# Fitting a nanobody to a Streptomyces DUF7683 protein

How does a binder grip a surface that mixes greasy side chains with many acids? This site on a DUF7683 domain-containing protein from Streptomyces has aromatic and aliphatic residues on its strands and carboxylates in the adjoining loops. Covering the former sheds water favorably, while burying the latter without partners is costly.

Target sequence: MMMVNRKIYAFSKEDESFVNEIQVPEVSPQVLADVLQVNVENVDYVHDIGPAQALFLERLTGQSLDLTRFDYQLTTLGDDDPEAG

Starting nanobody (VHH): QVQLVESGGGLVQAGGSLRLSCAASGSTKRVPYMGWYRQAPGKERELVAAIDLFVGDTYYADSVKGRFTISRDNAKNTVYLQMNSLKPEDTAVYYCAAYSLRYDQWYWGQGTQVTVSS

Predicted starting complex, target first:
């Protein structure tokens, strides 16, 4: 079983500077795939968080997301995150 | 795009130390992860150490824990690998890698040779 760590990174829309990071609790990959509207094979890619995703992710994390001021990206890190490009 | 340049490799006696550097340039604002992988002849490339550049979390392969330390100088967009207590089995080409959220893609340097003689 691959261990994963999911985080949401926030960047200022004004200057793209890093604002903060939100830890995402463990969640079923299929549930996350449904929220992201992707196949489950693709949930570990980087995903931009829009208004529809934000509703679920705010409840899951307990953190407010301000999409008017910040860009948010969901990321996944495995123990040995791999690919030569 | 992101460009990575490694330096600091070389020949060293077992028990010795080396410090590798990796300078990142280009579109580096949304690069949360940088790290070091290594590949010995006839073997698969393996993770050595990685760092989250925004939060500072570090990750190490079990084979290097306690001997290697990864660190970052944010002002220089540079990541370092301090390698202590080197062993012949650490001999490999060491590659710097960076992950860009902007491009959802890993970028790799050309590698630097580390050779540990007994």

Every structure and outcome here is computed, and nothing is measured. Numbering is sequential along each chain. Each mutant is compared with the parent sequence, the best binder design so far, beginning with one that has no reliably predicted pose.

## Mutant 1

Substituting D to N at position 52, D to G at 57, Y to L at 59 and D to K at 104 probably improves binding. A pose emerges, with binder N52 hydrogen-bonding to target Y9 and binder K104 lying against target V46 and salt-bridging to D48. In CDR2, L59 grazes target D79 and G57 holds no lasting contact. Removing three acids plausibly suits this acidic surface, though no substitution is isolated. This becomes the parent sequence.

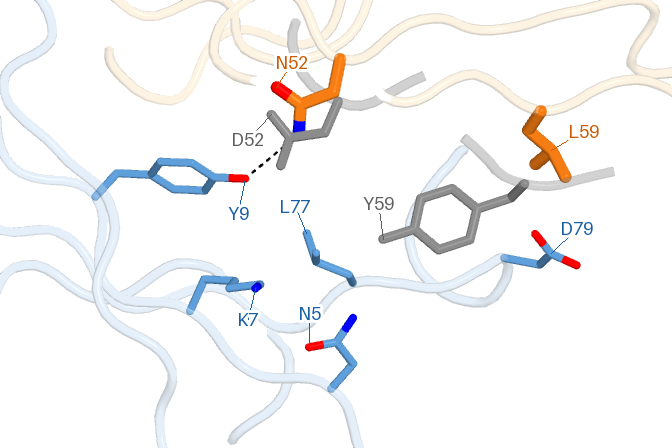
D to N at 52 and Y to L at 59, with old side chains gray, new ones orange, and target K7, Y9, L77 and D79 blue. In every panel, a dashed line is a polar contact in that particular model; only those that persist from model to model count as bonds in the text.

## Mutant 2

If P to A at position 32, Y to E at 33, K to N at 104 and Q to K at 105 are applied, predicted binding goes down sharply. No dependable pose remains. In the parent, binder Y33 in CDR1 hydrogen-bonds to target Y9 and leans on L77, and binder K104 supplies a salt bridge. Either loss could contribute.

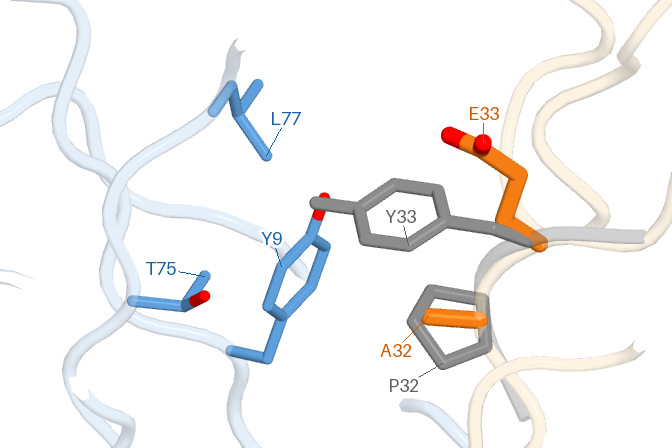
Y to E at 33 and P to A at 32, overlaid on the parent pose near target Y9, T75 and L77.

## Mutant 3

In this model, N to Y at position 52, F to V at 54 and K to S at 104 appear to leave the binder much worse at binding, without a credible pose. Binder F54 in CDR2 ordinarily meets target Y9, F11 and F18. Valine may be too small for that aromatic cluster, but the other two substitutions also replace polar contacts.

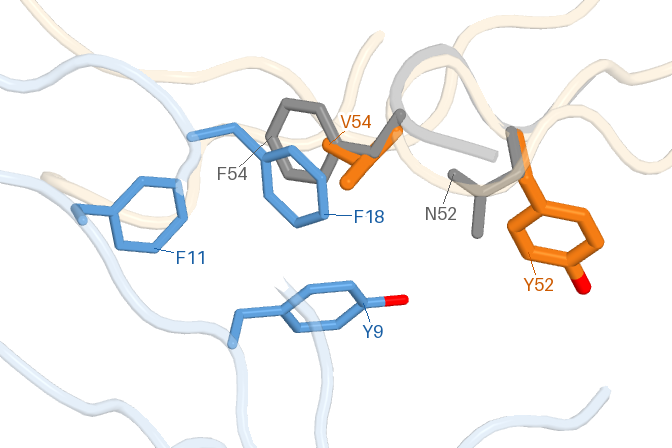
F to V at 54 and N to Y at 52, overlaid on the parent pose near target Y9, F11 and F18.

## Mutant 4

When N to Y at position 52, F to W at 54 and W to N at 106 are introduced, the predicted complex is far weaker and its geometry uncertain. Binder W106 only brushes target D81 in the parent, so two bulkier rings crowding CDR2 seem the likelier cause.

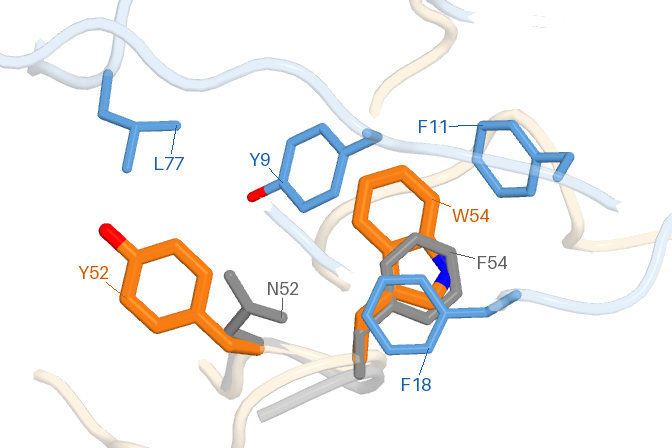
F to W at 54 and N to Y at 52, overlaid on the parent pose near target Y9, F11 and F18.

## Mutant 5

For this binder, L to M at position 101 is predicted to help binding. This CDR3 residue keeps its contacts with target Y9 and V46 and its backbone hydrogen bond to Q73, trading F11 for packing against Q73 and T75. Flexible, unbranched methionine may fit these strands better, even though binder Y33 loses its hydrogen bond to target Y9. The mutant becomes the parent sequence.

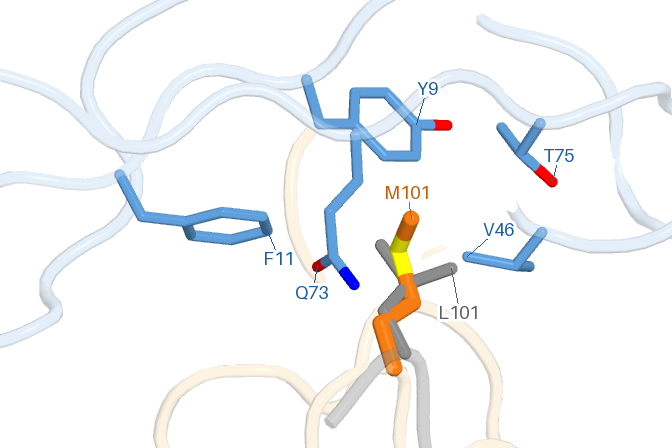
L to M at 101, with target Y9, F11, V46, Q73 and T75.

## Mutant 6

Substituting Y to R at position 33, L to Y at 59, M to V at 101 and K to S at 104 probably impairs binding severely. Placement becomes unreliable. Valine may lack methionine's reach, and serine cannot salt-bridge to target D48. The other replaced residues both touch target P82 in the parent, so blame is hard to assign.

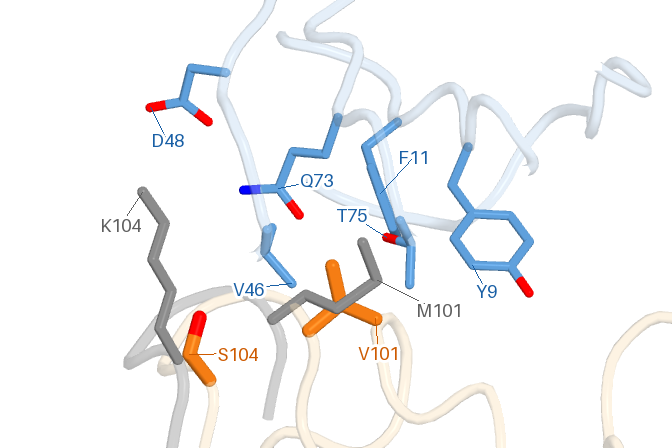
M to V at 101 and K to S at 104, with target V46, D48, Q73 and T75.

## Mutant 7

If F to M at position 54 is applied, binding is expected to fall steeply. This substitution alone leaves no trustworthy pose. Methionine is still hydrophobic, which suggests that target Y9, F11 and F18 favor phenylalanine's particular flat shape.

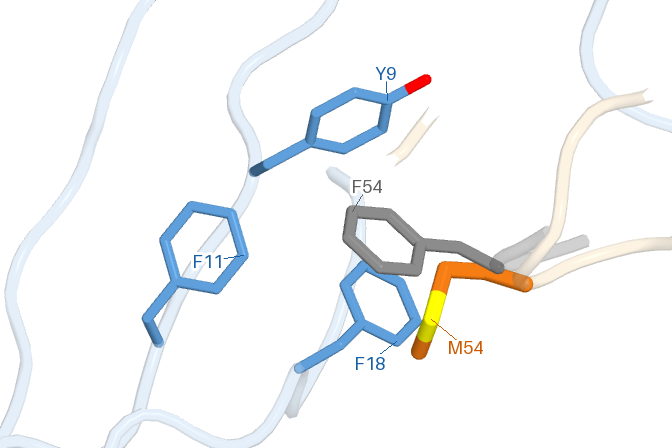
F to M at 54, overlaid on the parent pose near target Y9, F11 and F18.

## Mutant 8

In this model, K to N at position 104 appears to leave the binder worse at binding. The CDR3 asparagine still rests on target V46 but lacks the salt bridge to D48, while binder N52 and L59 lose their packing against target P82. Both losses may matter.

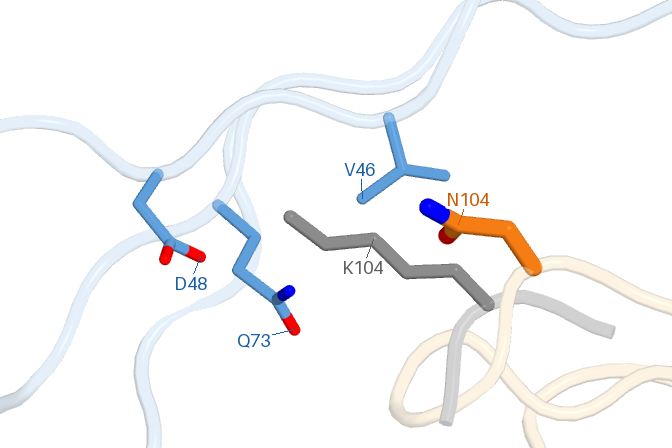
K to N at 104, with target V46, D48 and Q73.

## Mutant 9

When R to Y at position 30, N to D at 52, V to A at 55 and R to H at 102 are introduced, the modelled complex is much weaker, with no settled pose. In the parent, both binder arginines salt-bridge to target E16, and R30 also pairs with D71. Removing them while adding an acid plausibly spoils the charge match.

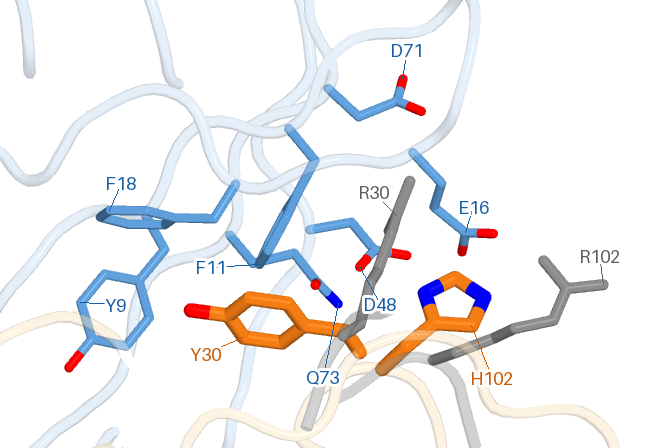
R to Y at 30 and R to H at 102, overlaid on the parent pose near target E16, D71 and Q73.

## Mutant 10

For this binder, R to N at position 30, P to W at 32 and Y to L at 33 are predicted to hinder binding greatly. The docking becomes uncertain. Asparagine lacks the length and charge with which binder R30 spans target F11, E16, D71 and Q73, and tryptophan may crowd target Y9. Neither effect is isolated.

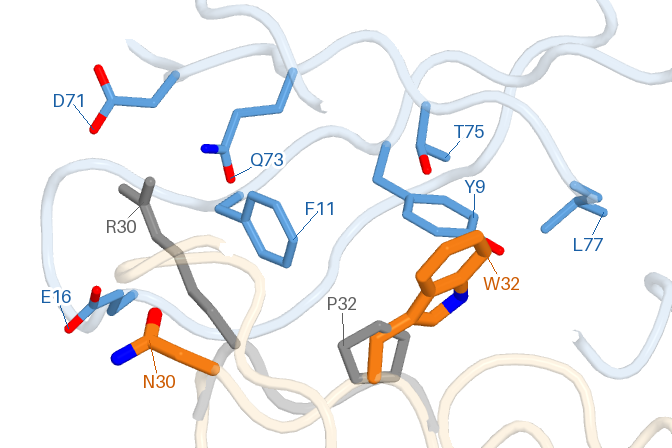
R to N at 30 and P to W at 32, overlaid on the parent pose near target Y9, E16 and D71.

## Mutant 11

Substituting N to F at position 52, V to W at 55 and M to Y at 101 probably impairs binding heavily. No convincing pose survives. Three rings replace smaller residues that touch target P82, A84 and T75, respectively, so overpacking is a reasonable guess.

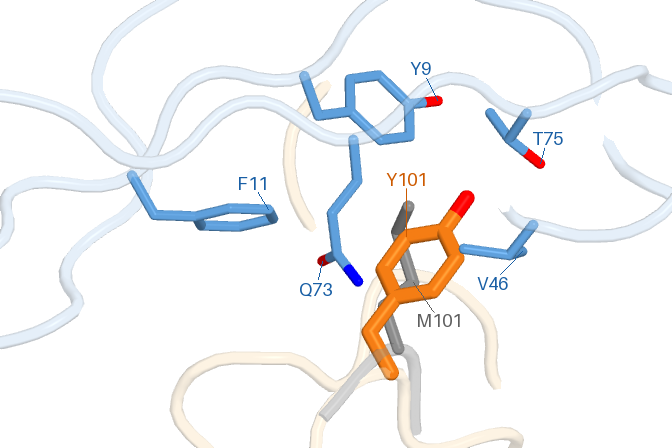
M to Y at 101, overlaid on the parent pose near target Y9, V46, Q73 and T75.

## Mutant 12

If N to D at position 52 is applied, predicted binding goes down. Aspartate keeps the hydrogen bond to target Y9 and adds a salt bridge to K7, and binder Y33 gains a hydrogen bond to target T75. However, position 52 leaves target P82, and binder R30 stops packing against target E16. The new bonds may not repay these losses and the cost of desolvating a carboxylate.

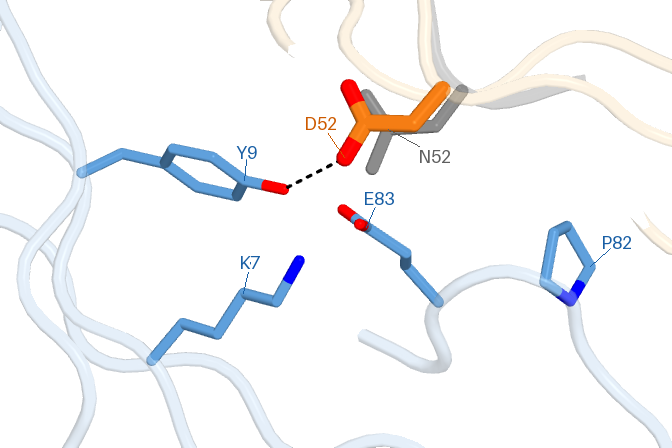
N to D at 52, with target K7, Y9, P82 and E83.

## Mutant 13

In this model, P to L at position 32, Y to E at 33 and K to N at 104 appear to leave the binder better at binding. Binder L32 keeps the contact with target Y9, and binder N52 gains a hydrogen bond to the target P82 backbone. Yet binder E33 gives up target L77 and sits near the like-charged D81, and the salt bridge to target D48 is gone.

The contacts explain the gain only partly. The substitution at 104 is unfavorable alone in mutant 8, so context evidently matters. All three pass into the parent sequence.

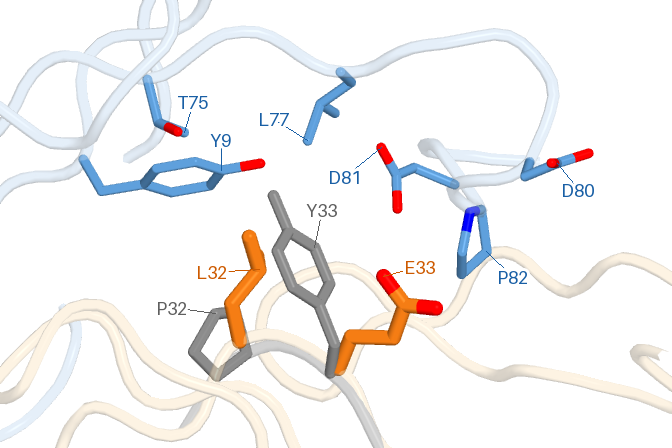
Y to E at 33 and P to L at 32, with target Y9, L77, D81 and P82.

## Mutant 14

When L to E at position 32, E to Q at 33, T to P at 58 and Y to L at 99 are introduced, the predicted complex is far weaker and lacks a clear pose. Any relief of repulsion from target D81 may be outweighed by an acid beside target Y9, a proline constraining CDR2, or the loss of binder Y99 against target V46.

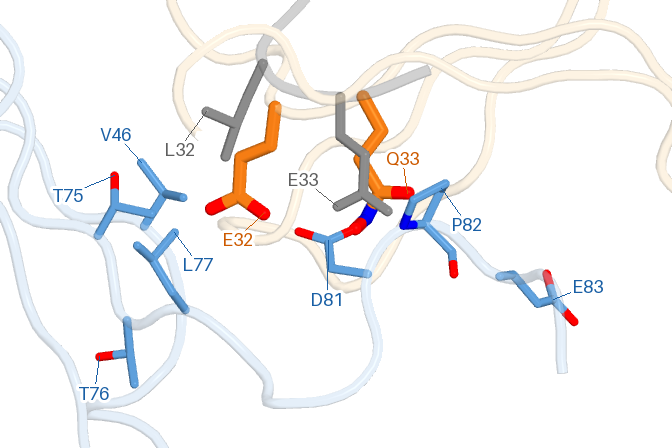
E to Q at 33 and L to E at 32, with target T75, L77, D81 and P82.

## Mutant 15

For this binder, L to F at position 32 is predicted to hinder binding markedly. Phenylalanine keeps touching target Y9 and also reaches L77, so the contacts do not explain the drop. The rigid ring may strain the fit of CDR1.

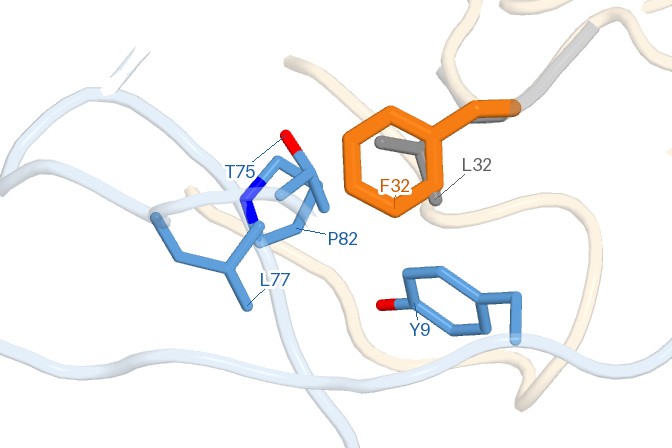
L to F at 32, with target Y9, T75, L77 and P82.

## Mutant 16

Substituting V to E at position 55 probably makes little or no difference to binding. Valine in CDR2 touches target F18, E21 and A84. Glutamate salt-bridges to target K7 and hydrogen-bonds to Y9, but leaves F18 and A84 and brings its charge close to E21. These effects may cancel, and the parent sequence stays.

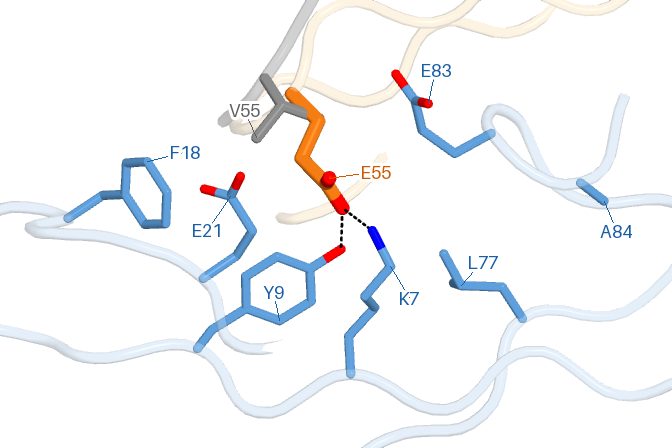
V to E at 55, with target K7, Y9, F18, E21 and A84.

## Mutant 17

If R to S at position 30, F to T at 54 and M to F at 101 are applied, binding is expected to drop sharply. No reliable pose forms. The binder gives up its bridges from R30 to target E16 and D71, its ring against the target's aromatic cluster and its flexible side chain at 101, any of which could be responsible.

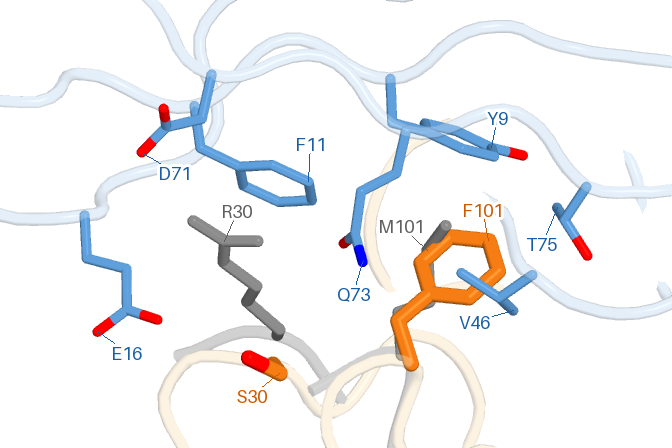
M to F at 101 and R to S at 30, overlaid on the parent pose near target Y9, E16, D71 and Q73.

## What the target wants

The best design is mutant 13, which also carries the substitutions of mutants 1 and 5, except that position 104 ends as asparagine. It is predicted to bind far better than the start, with a confidently modelled interface.

Final sequence: QVQLVESGGGLVQAGGSLRLSCAASGSTKRVLEMGWYRQAPGKERELVAAINLFVGGTLYADSVKGRFTISRDNAKNTVYLQMNSLKPEDTAVYYCAAYSMRYNQWYWGQGTQVTVSS

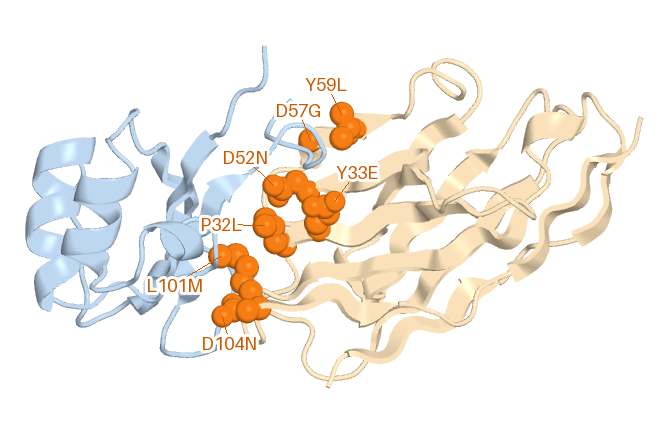
The whole final complex, with the target pale blue, the binder pale orange and side chains that differ from the start as orange spheres.

The predictions favor a hydrophobic center: binder F54 against target Y9, F11 and F18, flexible M101 across target Y9, V46, Q73 and T75, and medium-sized L32 on target Y9. Binder R30 supplies positive charge to target E16 and D71, and R102 to E16, although neither is tested alone. Along the target's tail, neutral binder N52 and the G57 backbone hydrogen-bond to the backbones of target P82 and E83, while binder L59 rests on target D80 and P82.

Binder position 55 accepts valine or glutamate, and the value of lysine at 104 appears to depend on its surroundings. The predictions argue against replacing the ring at 54, putting an acid at 52 or placing phenylalanine at 32, and they show that an extra contact need not mean stronger modelled binding.